# Editing a nanobody against a helix-turn-helix regulator

The target was a helix-turn-helix transcriptional regulator from Pseudomonadota, possibly a single domain of it: MKAIQLKMARAAVGLGVRELAELAGVTANTITRIENGADAKQSTLDALQAVLERDVIFLSDGETTSGGPGVRLRDKFGQGTE

The starting nanobody, numbered sequentially along its chain, was: QVQLVESGGGLVQPGGSLRLSCAASGSGFFPLIMGWYRQAPGEQRESVASMDSIGNTRYADSVKGRFTISRDNAKNTVALQMNSLKPEDTAVYYCHADIMTRPGSGDYWGQGTQVTVSS

Predicted complex (target, then binder):
Amino acid sequence: MKAIQLKMARAAVGLGVRELAELAGVTANTITRIENGADAKQSTLDALQAVLERDVIFLSDGETTSGGPGVRLRDKFGQGTE
Amino acid sequence: QVQLVESGGGLVQPGGSLRLSCAASGSGFFPLIMGWYRQAPGEQRESVASMDSIGNTRYADSVKGRFTISRDNAKNTVALQMNSLKPEDTAVYYCHADIMTRPGSGDYWGQGTQVTVSS
Repeated sequence: MKAIQLKMARAAVGLGVRELAELAGVTANTITRIENGADAKQSTLDALQAVLERDVIFLSDGETTSGGPGVRLRDKFGQGTE
Repeated sequence: QVQLVESGGGLVQPGGSLRLSCAASGSGFFPLIMGWYRQAPGEQRESVASMDSIGNTRYADSVKGRFTISRDNAKNTVALQMNSLKPEDTAVYYCHADIMTRPGSGDYWGQGTQVTVSS
């Protein structure tokens, strides 16, 4: 997961920085720094990705079509379980 | 703890309208998707309509053009306006939410509200 993909995914699911921080167990400043290009521990990136992957798919450069890295919303319609 | 409470079901004649409402209450949660499922006797529960937190909607083909979902993110409420009701719409309607919390995410369900369309 790249920094631009973090910001794309957060926007796609409608989470603010503070909300994502709470859900991932990190500080809001940590997310802001990563989105601004700071290096991060792999454990921090994994925690952020784990929260967001429930609702998005991270696409590598050129995956599915030509272009850079991206995200795609998962289709969760009709997938609710008891 | 998160609880979903539905209201607005009832008995209506074919061609009539009903509006269902659902509120999610509790603390420390973020509803990503809110929506409605329904289940008729002897059938599997099916998705009717959903809306995500940024306003994208989905509808079952059988209700498109007749049902409209709306959502108030500040109040964590979702509503389903059901117009041009048919006997085939008779079912128990369940509020559904896909909710994120720190210890985990999951599906939450209301208790169900009966909608009966009959002359």

All structures and binding effects here were predicted rather than measured, and they could be mistaken.

## The CDR1 and CDR3 loops

The first mutant was F30Q/R102G. The binder's F30, in CDR1, lay against target L15 and E19, and its R102, in CDR3, rested on target L23. With these edits made, the binder was predicted to bind far worse, and no reliable complex emerged. Both edits removed nonpolar surface from beside a target leucine, so either could have been responsible.

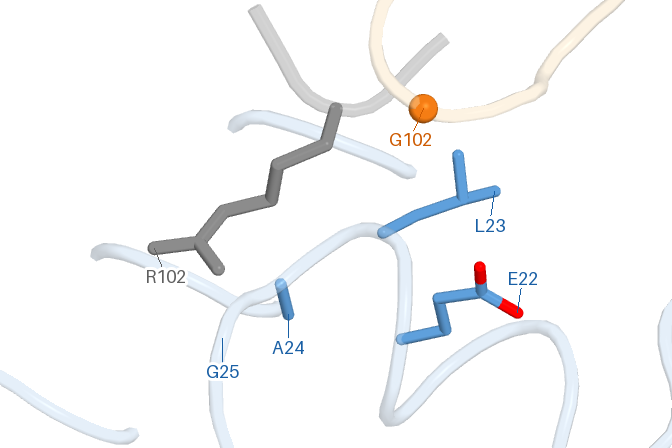
R102G is shown near target E22, L23, A24 and G25, with the old side chain gray, the new one orange and the target's residues blue. Each close-up shows one of several predicted models, with close polar atoms joined by dashes; the text goes by what most predictions agree on, which may be fewer bonds.

The next mutant was L32T/D107H. In CDR1, L32 only grazed target V13 and D55. In CDR3, D107 lay against target G80 and T81 and hydrogen-bonded to T81, including its backbone. When the binder took on this pair, its predicted engagement was enhanced, and the mutant became the current lead.

T32 settled against target D55, plausibly a better neighbor for a small polar residue than for leucine. H107 packed on target Q79 and G80 and hydrogen-bonded to the Q79 backbone. Elsewhere, binder I33 and D52 gained contact with target F77 as S47 lost it, and binder Y37 shifted from target G78 to G80. Binder D98 also no longer sat near the like-charged target D55. This mutant alone could not divide the credit between its edits.

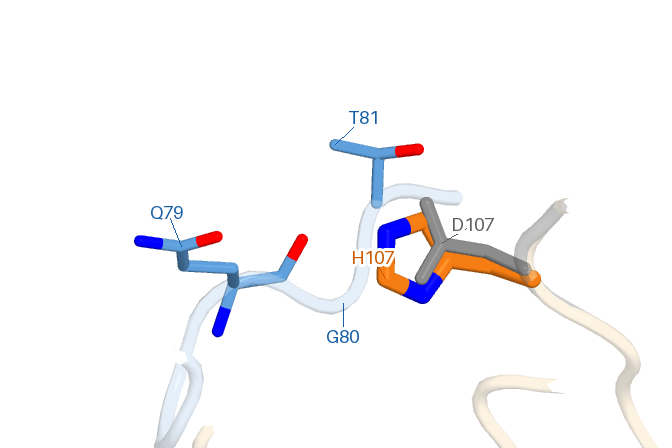
D107H is shown with target Q79, G80 and T81.

I99S changed a CDR3 residue that had no consistent contact with the target. Binding was evaluated computationally, and the edit hurt it badly, leaving no dependable binding arrangement. Contacts did not explain this, though the isoleucine may have supported the loop's shape from within.

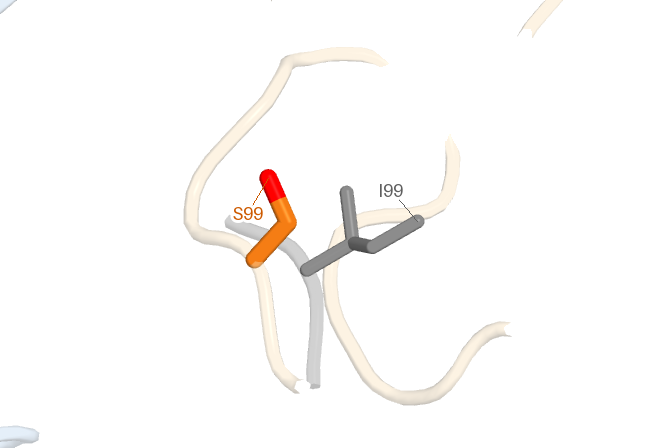
I99S is shown with no target residue close enough to draw.

## The CDR2 face and the contacts around target L15 and L23

R58L replaced a CDR2 arginine that formed a salt bridge with target D75 and packed on target F77. Once it was introduced, the nanobody became a much weaker binder in the prediction and could not be placed with confidence. Arginine can pair with a carboxylate while lying along an aromatic ring. Leucine offers only nonpolar contact, so the missing charge and reach probably mattered.

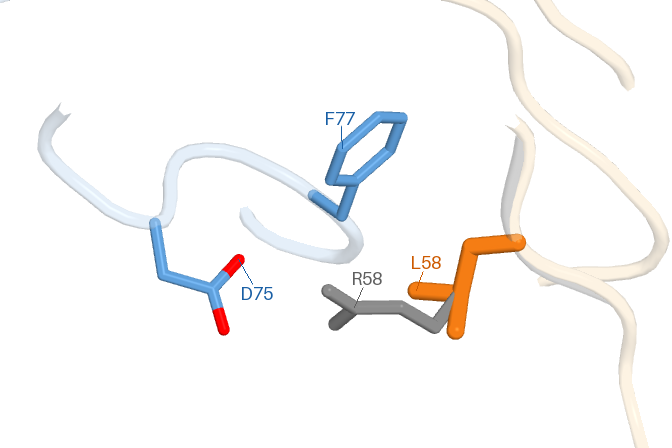
R58L is overlaid on the current lead's pose beside target D75 and F77.

F30L altered the CDR1 ring, which in the current lead contacted target G14, L15 and E19. Edited this way, the binder was expected to bind far less strongly, and its position on the target was uncertain. Leucine is also hydrophobic, which suggested that the site needed the size or flat shape of phenylalanine.

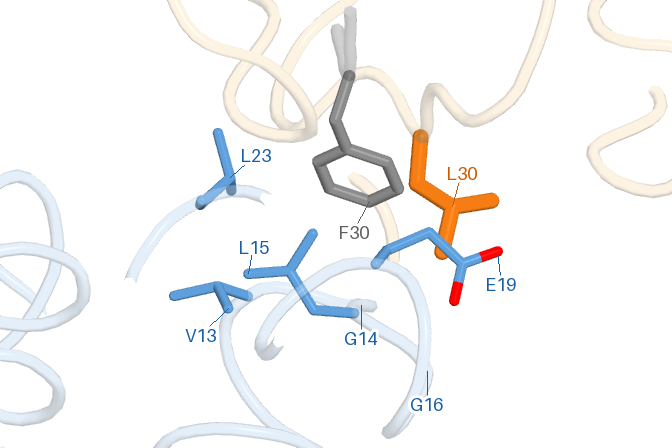
F30L is shown among target V13, G14, L15, G16, E19 and L23.

F30I/R102T changed the same ring along with binder R102, which now only brushed target E22, L23 and G25. The pair merited a look for its predicted effect, a severe impairment of binding. No trustworthy pose was found. Losing the ring could have been enough, as with F30L, so the effect of threonine remained unknown.

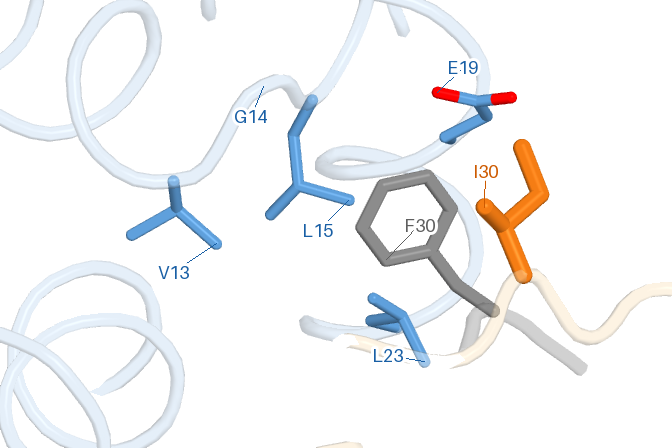
F30I is overlaid on the current lead's pose near target V13, G14, L15, E19 and L23.

S50N/R102L combined an edit to the CDR2 serine that touched target F77 with another at the lightly engaged R102. With both made, the binder was predicted to bind worse. N50 still contacted target F77, and L102 packed on target L23, a seemingly sensible pairing of leucines. These contacts did not account for the decline, and neither edit was tested alone.

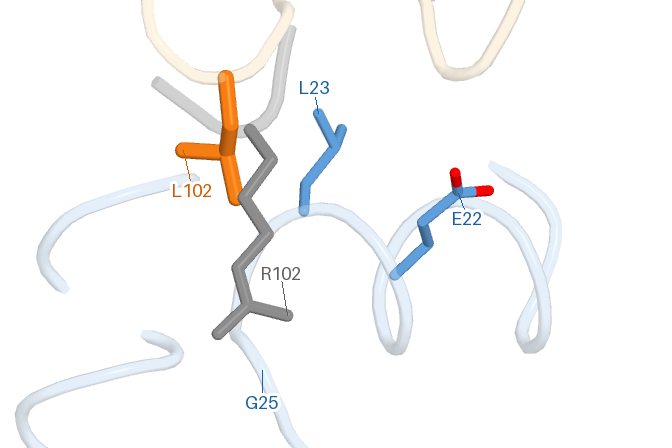
R102L is shown beside target E22, L23 and G25.

S50R/T57G changed two CDR2 residues near target F77, which S50 packed against and T57 scarcely reached. When the binder took on these edits, its modelled engagement was greatly impaired, with no convincing complex. Arginine may have crowded a space suited to serine, or glycine may have loosened the binder's backbone.

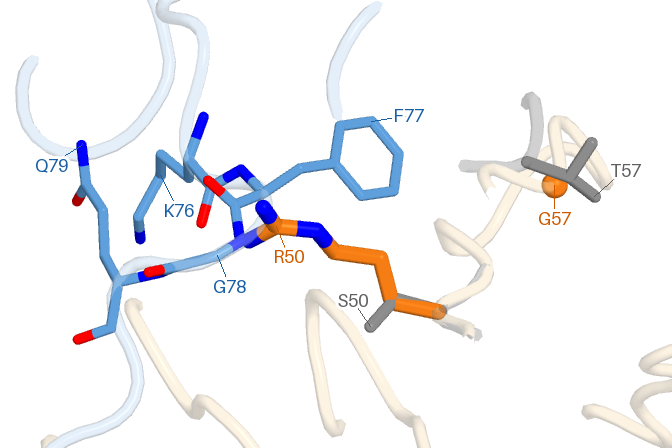
S50R/T57G is overlaid on the current lead's pose near target K76, F77, G78 and Q79.

## CDR3 and the hydrophobic surface of the target

P103A changed a CDR3 proline that made no lasting contact with the target. Binding was evaluated for this edit, which was predicted to help, and the mutant became the current lead, now carrying L32T/P103A/D107H. A103 made no steady contact either, so the reason was probably indirect. Proline restricts the backbone, and alanine may have let neighboring residues settle more comfortably.

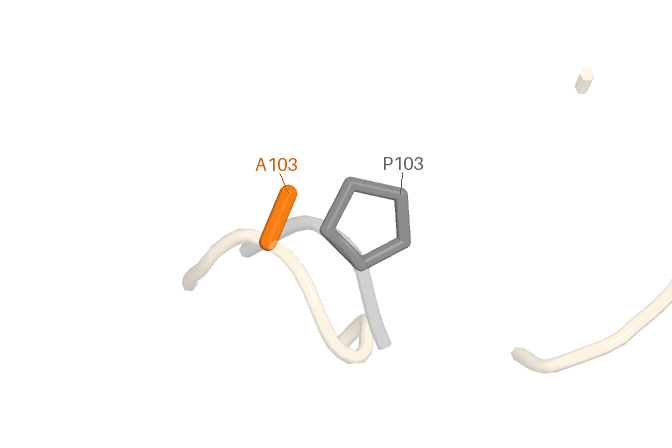
P103A is shown with no target residue near enough to appear.

F30L was then tried in this new background, where the binder's ring packed on target L15. Once it was introduced, the nanobody again became a far weaker binder by prediction. This time a pose was obtained, and L30 still touched target L15. Keeping the same partner was apparently not enough, perhaps because leucine covered it less fully.

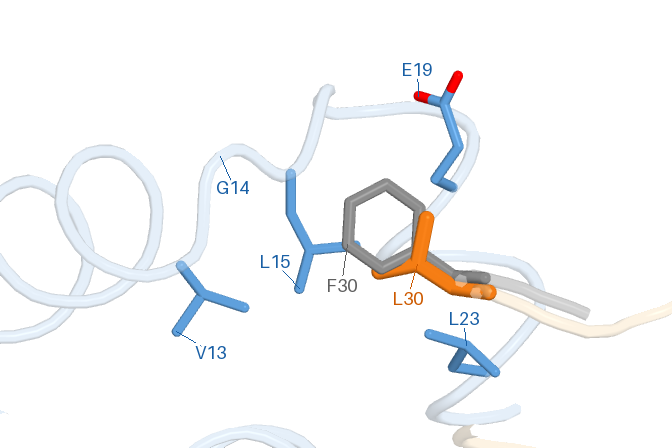
F30L is shown with target V13, G14, L15, E19 and L23.

M100F replaced the CDR3 methionine nestled against L23, V51, R54 and D55 on the target's helices. With this edit, the binder was expected to bind much less strongly. F100 touched the same residues, so lost partners did not explain the result. A flexible methionine may have fitted this surface in a way that a bulky, rigid ring could not.

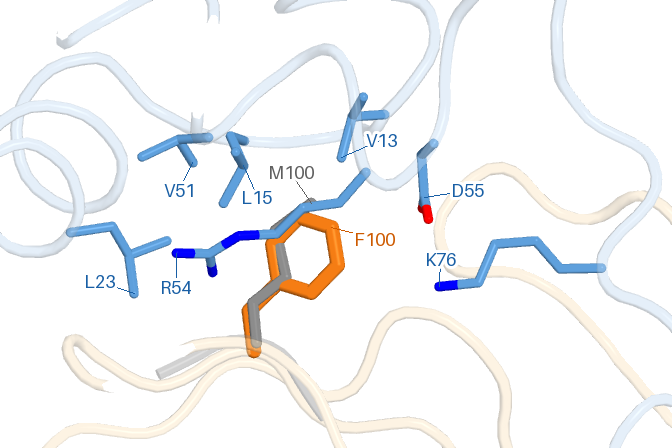
M100F is shown among target V13, L15, L23, V51, R54, D55 and K76.

## CDR3 at the target's terminal loop and R54

H107D restored the starting residue where the binder's histidine packed on target Q79 and G80 and hydrogen-bonded to the Q79 backbone. The reversal was informative because it impaired predicted binding. D107 only skimmed target Q79, G80 and T81, without recovering its original hydrogen bonds. Binder Y37 lost contact with target T81, and a new salt bridge between binder R45 and target E82 did not make up the difference. This single edit supported a contribution from histidine itself, probably through its ring packing and backbone hydrogen bond.

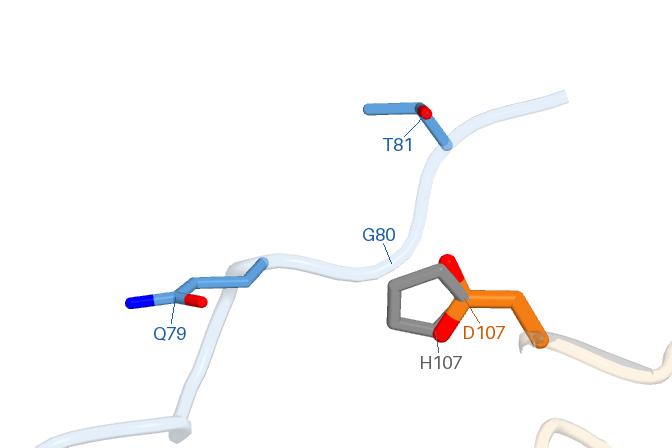
H107D is shown beside target Q79, G80 and T81.

G104L added a side chain to a CDR3 glycine whose backbone hydrogen-bonded to target R54. With the edit made, the binder was predicted to bind far worse and had no well-defined placement. Leucine may have been too bulky, or the loop may have needed a backbone conformation that glycine adopts most easily.

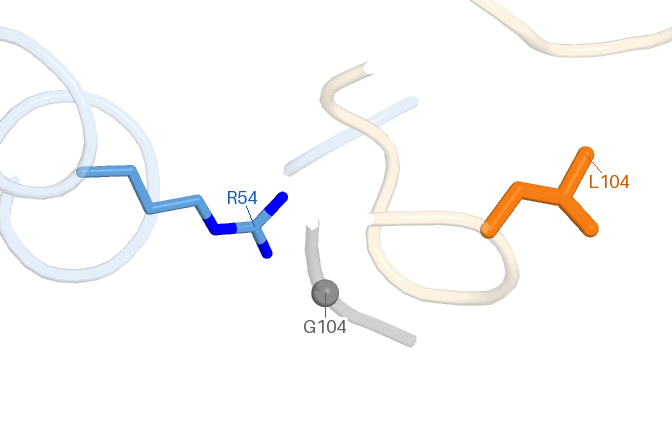
G104L is overlaid on the current lead's pose next to target R54.

G104A placed just a methyl group at that same contact with target R54. When the binder took it on, its expected engagement was again severely impaired, and no reliable pose remained. That so small an addition was costly suggested a need for glycine's backbone freedom, or an almost complete lack of room.

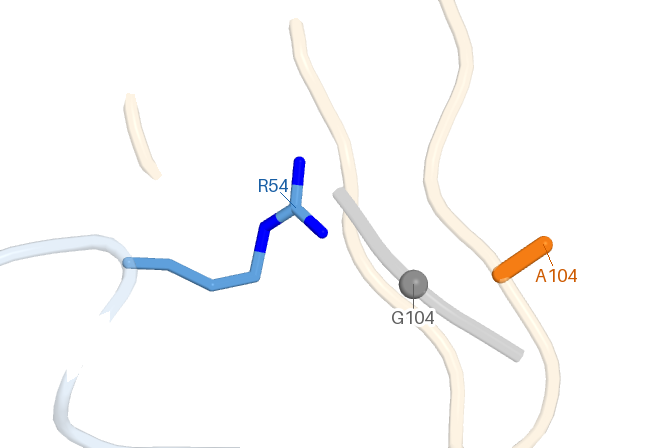
G104A is shown next to target R54.

M100Y/S105Y put tyrosines at two CDR3 positions. M100 packed against target L23, V51, R54 and D55, whereas S105 made only glancing contact with target R54. Binding was evaluated for the pair, which hurt it greatly in the prediction and gave no credible complex. The result fitted the poor tolerance of a ring seen with M100F, although Y105 could also have contributed.

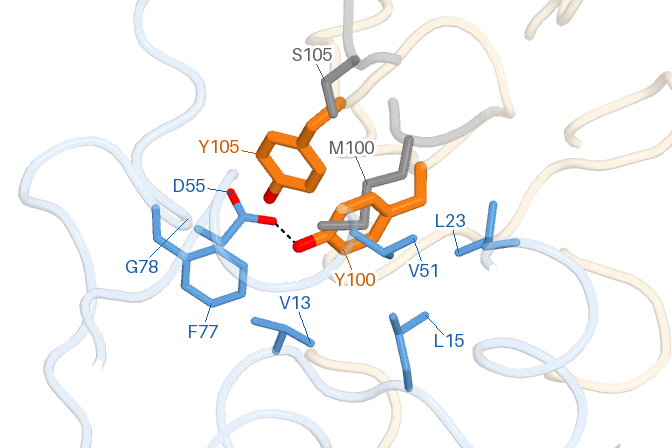
M100Y/S105Y is shown with target V13, L15, L23, V51, D55, F77 and G78.

F30M/T101V changed the CDR1 ring on target L15 and a CDR3 threonine whose backbone hydrogen-bonded to target R54. Once both were introduced, the nanobody became a much weaker binder in the model. M30 touched target G14 instead of L15, and V101 only brushed target L23 and R54, without the hydrogen bond.

Binder D98 gained a salt bridge with target R54 but also came near the negative target D55. Three more contacts disappeared: binder I33 with target F77, binder Y37 with target G80, and the bond from binder H107 to the target Q79 backbone. The whole interface seemed to have shifted, and either edit could have caused it.

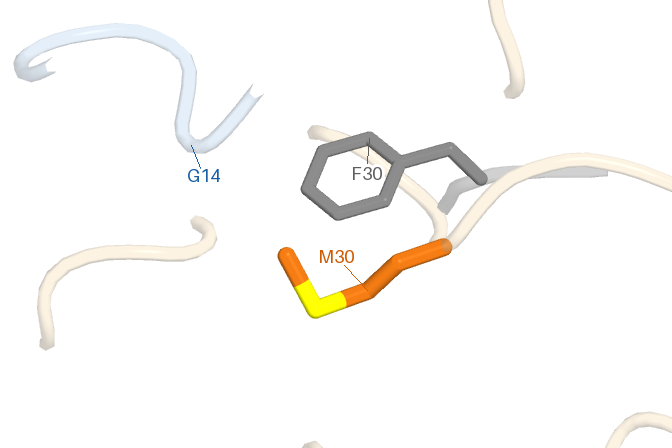
F30M is shown near target G14, with the previous binder overlaid on the new pose.

S105Q lengthened the CDR3 serine that lightly touched target R54. Edited this way, the binder was predicted to bind less strongly. Yet Q105 packed on target R54 and hydrogen-bonded to target D55 and K76, so the contacts did not explain the loss. Burying a flexible polar side chain may have cost more than those bonds returned.

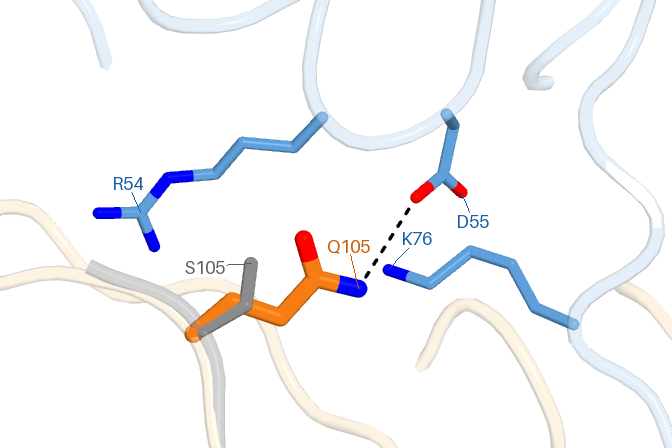
S105Q is shown with target R54, D55 and K76.

## What this target wants from a binder

The best design carried L32T/P103A/D107H. It was predicted to bind far better than the starting nanobody, although its modelled interface was only moderately certain.

Its sequence was: QVQLVESGGGLVQPGGSLRLSCAASGSGFFPTIMGWYRQAPGEQRESVASMDSIGNTRYADSVKGRFTISRDNAKNTVALQMNSLKPEDTAVYYCHADIMTRAGSGHYWGQGTQVTVSS

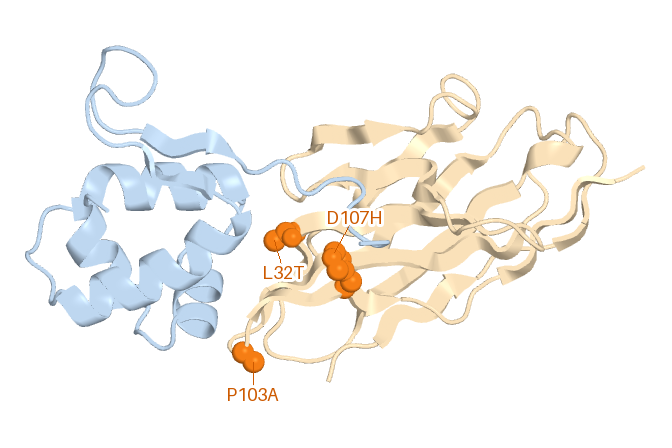
The final complex is shown with the target pale blue, the binder pale orange and the side chains that differ from the start as orange spheres.

On the target's helical body, the predictions favored the binder's aromatic F30 against target L15 and its flexible M100 against target L23, V51, R54 and D55. They also favored glycine at binder position 104, whose backbone, like that of T101, bonded to target R54. Isoleucine at 99 and alanine at 103 were preferred despite making no steady contact, probably through loop shape. Binder T32 sat against target D55, but its benefit was never isolated.

Along the target's terminal loop, the predictions favored the long, positive R58 at target D75 and F77, and histidine over aspartate at 107, against target Q79 and G80. Binder I33, S50, D52 and N56 also surrounded target F77. Binder D98 paired with target K76, and binder Y37, H96 and W109 met target G80, though these three and D98 were never edited.

The predictions argued against nonaromatic replacements for F30, rings at 100, any side chain at 104, and trading R58 for leucine or I99 for serine. They also favored keeping the small S105 over glutamine, a reminder that extra hydrogen bonds did not guarantee a better design.